# Side-chain preferences of a minibinder against an Anaerocolumna protein

The target is a putative Se/S carrier protein-like domain-containing protein from Anaerocolumna, and the sequence used here may represent a single domain of it.

Target sequence: MDYYLITFSSTHAAMAAQKFLKDKIHFYVMPTLREISNSCGISLKINDSAYEEIMEAIKDFPINHGMYKIYLITPSEIKVMN

The site combines a helix, strands and loops. The target helix presents T11, H12, M15, Q18, K19 and K22. Beside it, target F27 leads into a largely hydrophobic strand running from Y28 to P31. The target chain then forms a loop, carrying T32, L33, R34, I36, S39, C40 and G41, before returning to a strand at I42.

The binder is a helical miniprotein of 94 residues, with this starting sequence: LSEEEIEEAVFRARTIARERGYDDPEVRAFVRRYRRFLRFINENGLASELGFDASSRKKLEFFFDLFIQTIENDPDISFEDLLEIFVDAWANNQ

Here is the predicted structure of the unmutated complex.
């Protein structure tokens, strides 16, 4: 089953994002996939929203855009979307 | 959490850390810090609110993986911030 994963470059960015997104989009917290490097260990899994909805939800989050990445996770690949 | 439950969680955490490929010094350091964190959770009266269940391997694996991944990437994180992460993760995952 395909899903999106939002990863963060710092723990505090991940904590702030959870609070910011809590009332904007549905997500699950999970440990970051070990295949993903240069990321803190906390990620947000989203399996019921389109990429465009995720981008709309996070666009006003007051953080440098380089502090997070959005991946499409499929059985065959991990693809950077932003 | 009883002392028995903490030690069971720590024993299983040791097993998980070895399965993840950490060496003996790393495993001992992670486990020692995890034990202190579990006691901290207990002192703040939040163990039951987190749904902590020492008998469930799946739940232990989730919490310990989150613990390891967090402190590996933020080794100076306070227990207060770490607890906030766990509480938020549990609440968001319900």

Binder helix 4 lies against the target's strand and loop, while helix 5 spans the target's helix and strand. Each step makes one or more replacements in the current lead, meaning the best design so far. Every structure and outcome described here comes from computation, with no experimental measurement behind it.

## Helix 4 and the target loop

The first step introduces L66I/Q69N, and predicted affinity falls. In the starting design, binder L66 rests against target P31, while Q69 hydrogen-bonds to target R34 and the T32 backbone and touches G41. Isoleucine branches closer to the main chain than leucine, and asparagine holds its amide on a shorter arm, so either could disturb this fit. The variant cannot be placed reliably on the target, which leaves its contacts unknown.

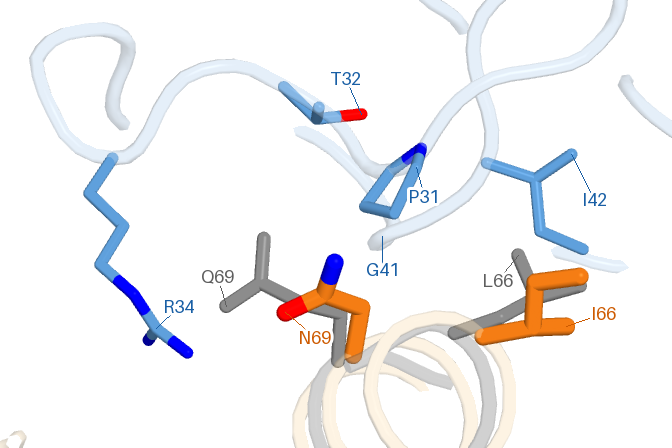
L66I/Q69N laid onto the earlier pose near target P31, T32, R34, G41 and I42, with old side chains gray, new ones orange and target residues blue. Only one of the repeated predictions is pictured each time, with dashes for its possible hydrogen bonds; the text follows the consensus of the predictions, so the two can differ.

With R20Y/Y22E/Q69Y/D74S, the modelled interface deteriorates sharply. Binder R20 in helix 1, Y22 in the following loop and Q69 all meet target R34 in the current lead, and the binder's loop residue D74 hydrogen-bonds to target T11. Most of the surroundings of R34 are thus altered at once. No dependable binding mode emerges, and the loss cannot be assigned to one replacement.

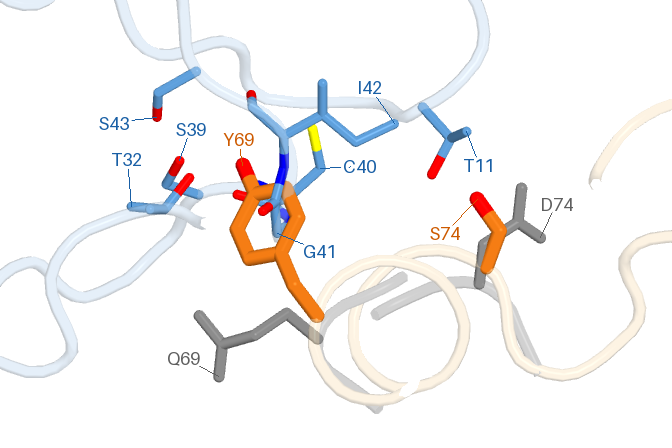
Q69Y and D74S overlaid on the earlier pose, with target T11, T32 and S39 to S43.

The single replacement N73R is strongly disfavored by the calculation. Binder N73, on helix 4, sits against target C40, whereas the position of the arginine variant is uncertain. A plausible inference is that this long, charged side chain is hard to accommodate among the neighbors it has in the starting design.

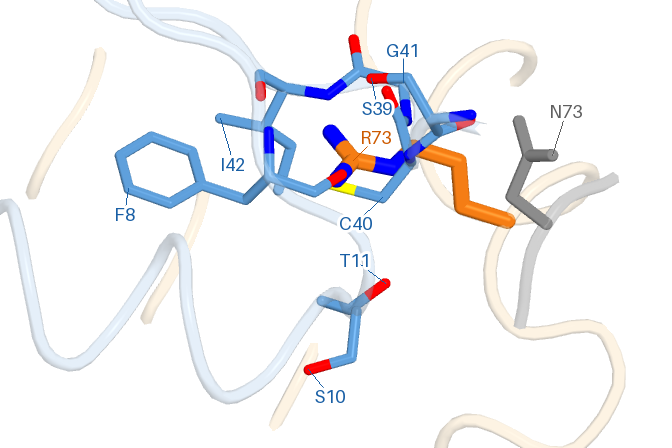
N73R superposed on the earlier pose beside target F8, S10, T11 and S39 to I42.

## Helix 5 and the neighboring contacts

E84H, also made alone, lowers predicted affinity by a wide margin. Binder E84, on helix 5, lies along target M15 and forms a salt bridge with K19. A mostly neutral ring may suit this spot less well than a flexible acid beside a lysine, although the variant yields no trustworthy complex in which to check this.

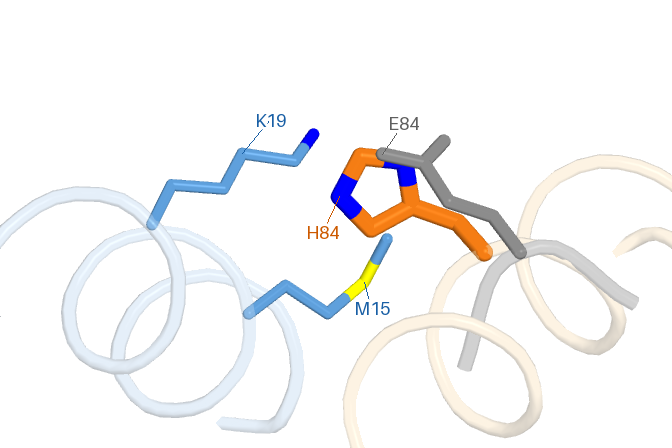
E84H laid onto the earlier pose, with target M15 and K19.

The next step combines R20K/L66Y/A89I, and the modelled interface deteriorates severely. Binder R20 originally lies against target R34, L66 against P31 and A89 against V29. The two positions facing the strand both gain bulk, which may hold the binder's helices away from it. That reading is tentative, since the new contacts are unresolved.

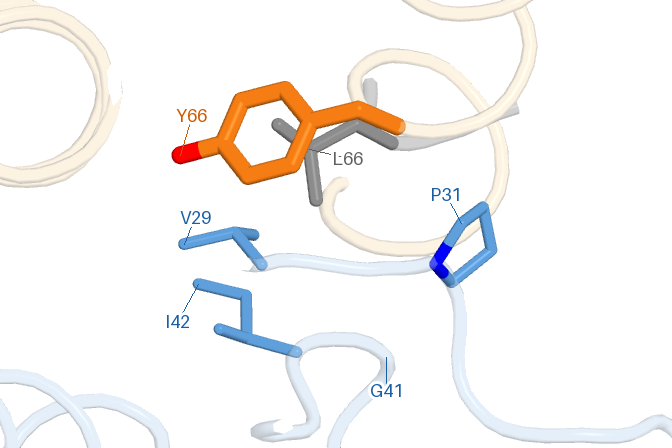
L66Y with target V29, P31, G41 and I42.

For Q69W/N93V, predicted affinity falls steeply. Binder N93, at the end of helix 5, contacts target Y28 and V29 and hydrogen-bonds to the V29 backbone. A valine side chain cannot make that bond, and tryptophan puts a large ring where Q69 meets the target loop. Either could explain why the variant finds no clear placement.

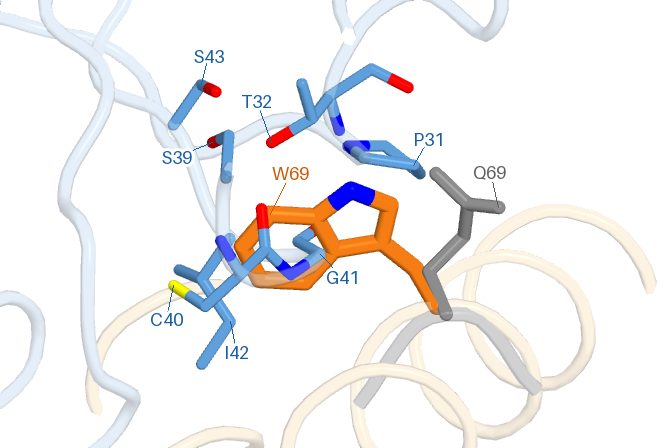
Q69W overlaid on the earlier pose near target P31, T32 and S39 to S43.

Y22K/D65Y/D81W/N92L is heavily disfavored. In the current lead, target R34 has a hydrogen bond with binder Y22 and a salt bridge with binder D65. On helix 5, D81 and N92 hydrogen-bond to target H12 and Q18, respectively. Exchanging so many polar partners together probably costs more than the added hydrophobic surface returns, but the predicted complex is too uncertain to show this.

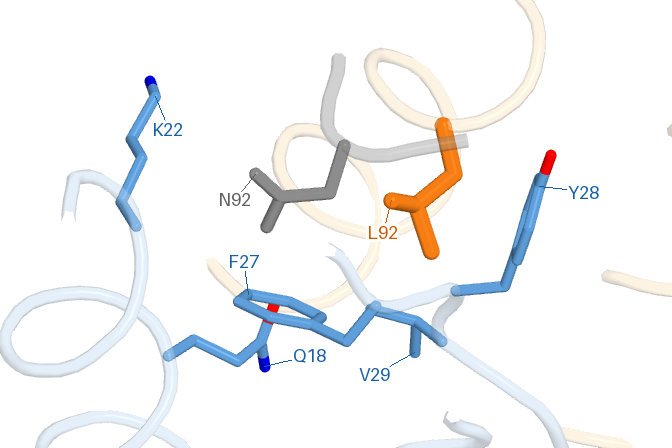
N92L superposed on the earlier pose, with target Q18, K22, F27, Y28 and V29.

R20D/N93W brings a large fall in predicted affinity. Aspartate should in principle relieve the repulsion between binder R20 and target R34, while tryptophan removes the amide that bonds to the target V29 backbone. With no reliable geometry for the variant, the two effects cannot be separated.

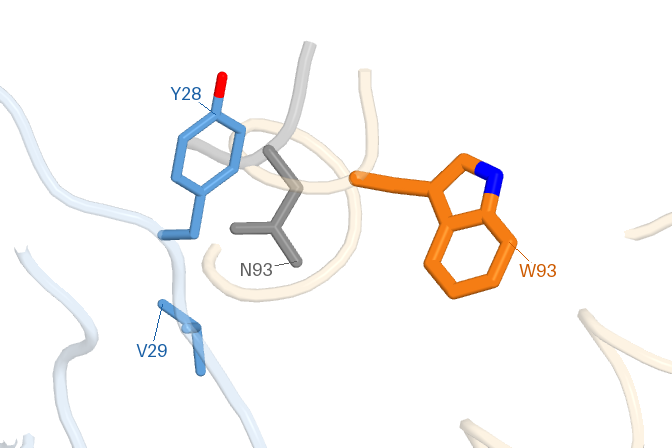
N93W laid onto the earlier pose beside target Y28 and V29.

After D74E/D81K, the modelled interface deteriorates. Binder D74 and D81 originally hydrogen-bond to target T11 and H12, with D81 also touching M15. Lengthening one acid and reversing the charge of the other may upset these pairings, though the variant's orientation is again in doubt. The starting design remains the current lead.

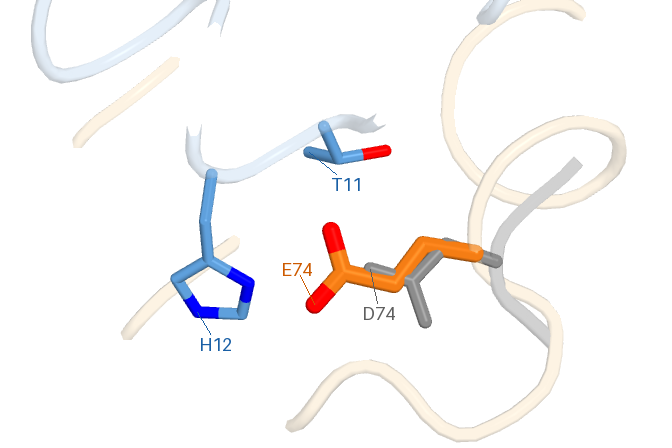
D74E overlaid on the earlier pose, with target T11 and H12.

## The target backbone around G41

Q69S is made alone, and predicted affinity rises greatly. Serine gives up glutamine's hydrogen bonds to target T32 and R34, instead lying against P31 and G41 and bonding to the G41 backbone. Binder N73 now also reaches target G41, binder F62 and D65 ease away from P31, and the close approach of like charges between binder R20 and target R34 disappears. Glycine leaves its backbone accessible, so a short hydroxyl side chain plausibly allows a closer fit to the loop. This variant becomes the current lead.

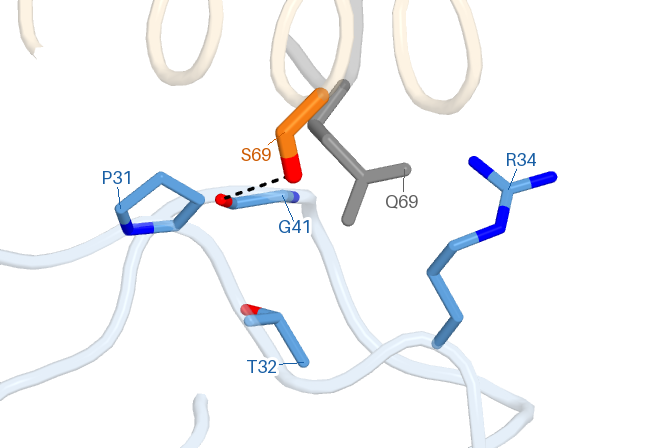
Q69S with target P31, T32, R34 and G41.

Adding E61R/N73R/D88M improves the modelled interface, and all three are carried forward. Where binder N73 touched target C40 and G41, R73 lies against T32 and C40 and hydrogen-bonds to the backbones of L33, I36 and S39, as well as the S39 side chain. Arginine's several donors are well suited to a loop's carbonyl groups. Binder M88 trades the aspartate's salt bridge to target K19 for packing against M15, Q18 and K19, while position 61 has no lasting contact before or after. Since N73R alone was strongly disfavored, S69 may be making room for it, although the accompanying replacements could also matter.

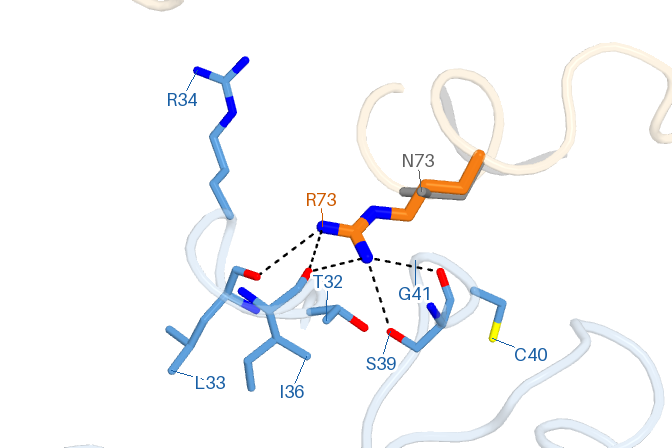
N73R with target T32, L33, R34, I36, S39, C40 and G41.

The calculation next favors D65R/T70I, which is kept in the current lead. Binder T70 only grazes target G41 and I42, whereas isoleucine settles against both. Position 65 stays at the fringe of target P31 with either side chain. Better hydrophobic contact at position 70 is the likelier explanation, though it is not tested alone. The salt bridge from binder E84 to target K19 is lost, so that bridge appears dispensable in this setting.

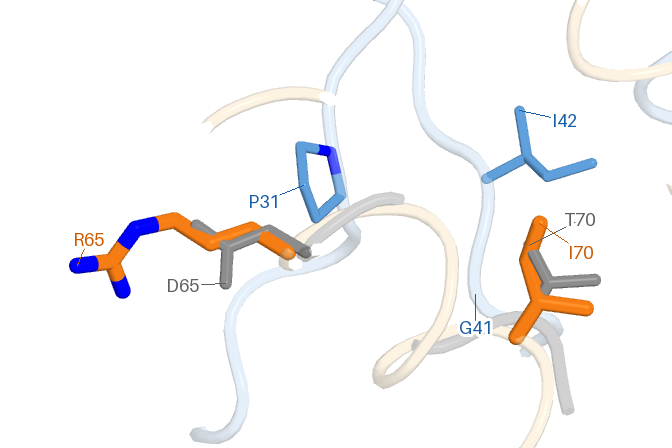
D65R/T70I with target P31, G41 and I42.

With R20Y/S69H/E84F, predicted affinity drops sharply and the variant is set aside. Binder H69 touches target P31 and R34 but lacks the backbone bonds to T32 and G41 that serine makes in the current lead. Nearby, binder I70 loses target G41, and R73 loses T32 and L33, suggesting that the ring displaces helix 4 from the loop. Binder Y20 loses steady contact with the target. Packing of F84 against target M15 and K19, and renewed contacts by binder D74 and D81, do not compensate.

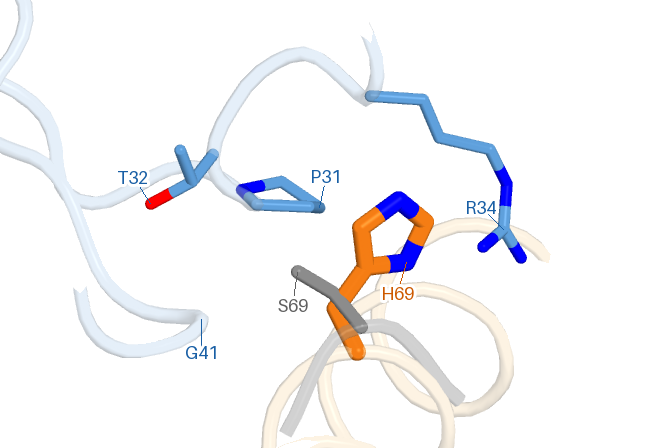
S69H with target P31, T32, R34 and G41.

## The supporting helices and the rim

A17G/I41V is disfavored by the calculation and is not retained. These positions, in binder helices 1 and 2, make no persistent target contact in either form. Binder R20 loses its hold on target R34, while D81 and E84 regain polar contacts with target H12 and K19. Glycine and a smaller hydrophobic residue might loosen the binder's fold, but the contacts alone do not explain the result.

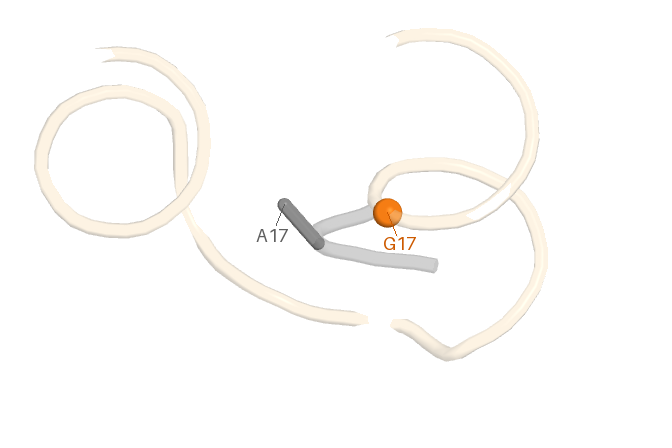
A17G with the old binder laid onto the new pose and no target residue near enough to draw.

E5D/N42R/L50V/N92Q raises predicted affinity and gives a new current lead. Only position 92 is at the interface, the others lying in binder helices 1 to 3. The longer amide exchanges a hydrogen bond to target Q18 for one to the F27 backbone, and touches V29 as well as F27. Binder F62 gains target M30, and D74 and E84 re-engage T11 and K19, while I70 and I85 lose contact with G41 and T11, respectively. Glutamine's reach may help, but the credit belongs to the whole set.

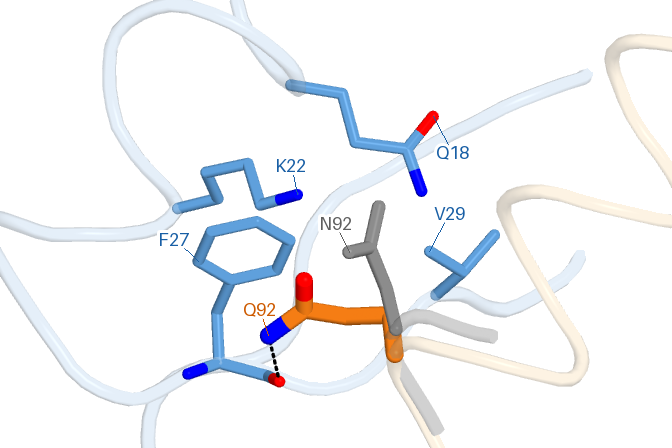
N92Q with target Q18, K22, F27 and V29.

I77V leaves predicted affinity essentially unchanged, and the current lead stands. Either side chain at this binder loop position merely brushes target T11, consistent with little sensitivity to one methyl group. Binder D81 gains contact with target M15 as M88 loses contact with Q18.

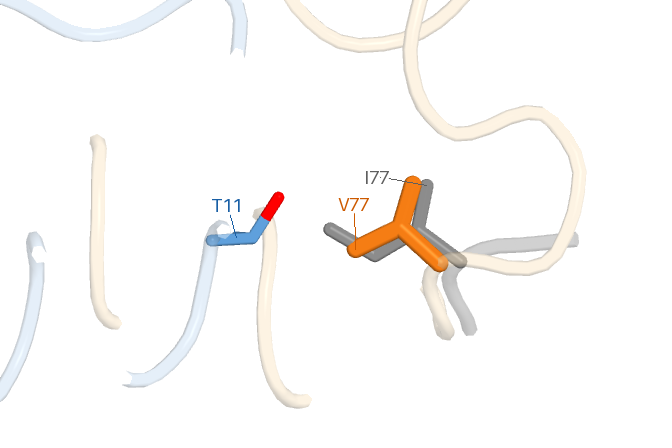
I77V beside target T11.

## The interface as a whole

The best design carries E5D/N42R/L50V/E61R/D65R/Q69S/T70I/N73R/D88M/N92Q. Its interface is confidently modelled, and its predicted affinity is far above that of the starting design.

Final sequence: LSEEDIEEAVFRARTIARERGYDDPEVRAFVRRYRRFLRFIRENGLASEVGFDASSRKKLRFFFRLFISIIERDPDISFEDLLEIFVMAWAQNQ

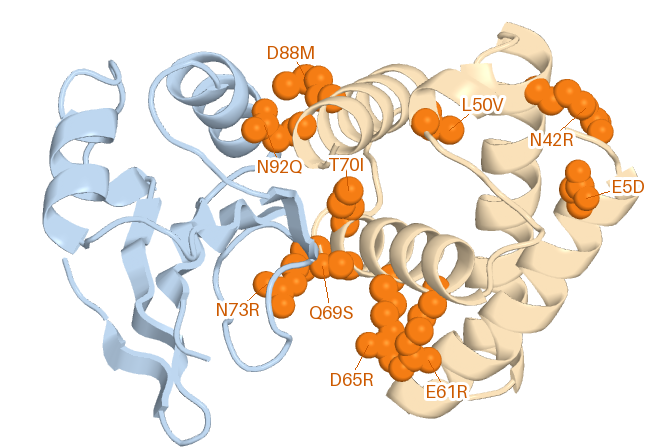
The final complex, with the target pale blue, the binder pale orange and side chains that differ from the start as orange spheres.

Against this target, the predictions favor hydrogen bonds to exposed backbone, supported by hydrophobic packing. The clearest preference is for a small serine at binder position 69, facing target G41. Alongside it, arginine at 73 engages the target loop, and amides at 92 and 93 bond to the backbone of target F27 and V29. Nonpolar binder residues fill the space between: F62, L66 and A89 cover target M30, P31 and V29, I70 and I85 meet target I42, and M88 lies along the target helix. At the rim, binder R20 contacts target R34, and the acids E72, D74 and E84 pair with target R34, T11 and K19.

The calculations disfavor histidine at binder position 84, and arginine at 73 in the otherwise unchanged starting design. They also disfavor every variant with a ring at 69 or with L66, A89 or N93 replaced, although these warnings rest on combined replacements and are less certain for any one position.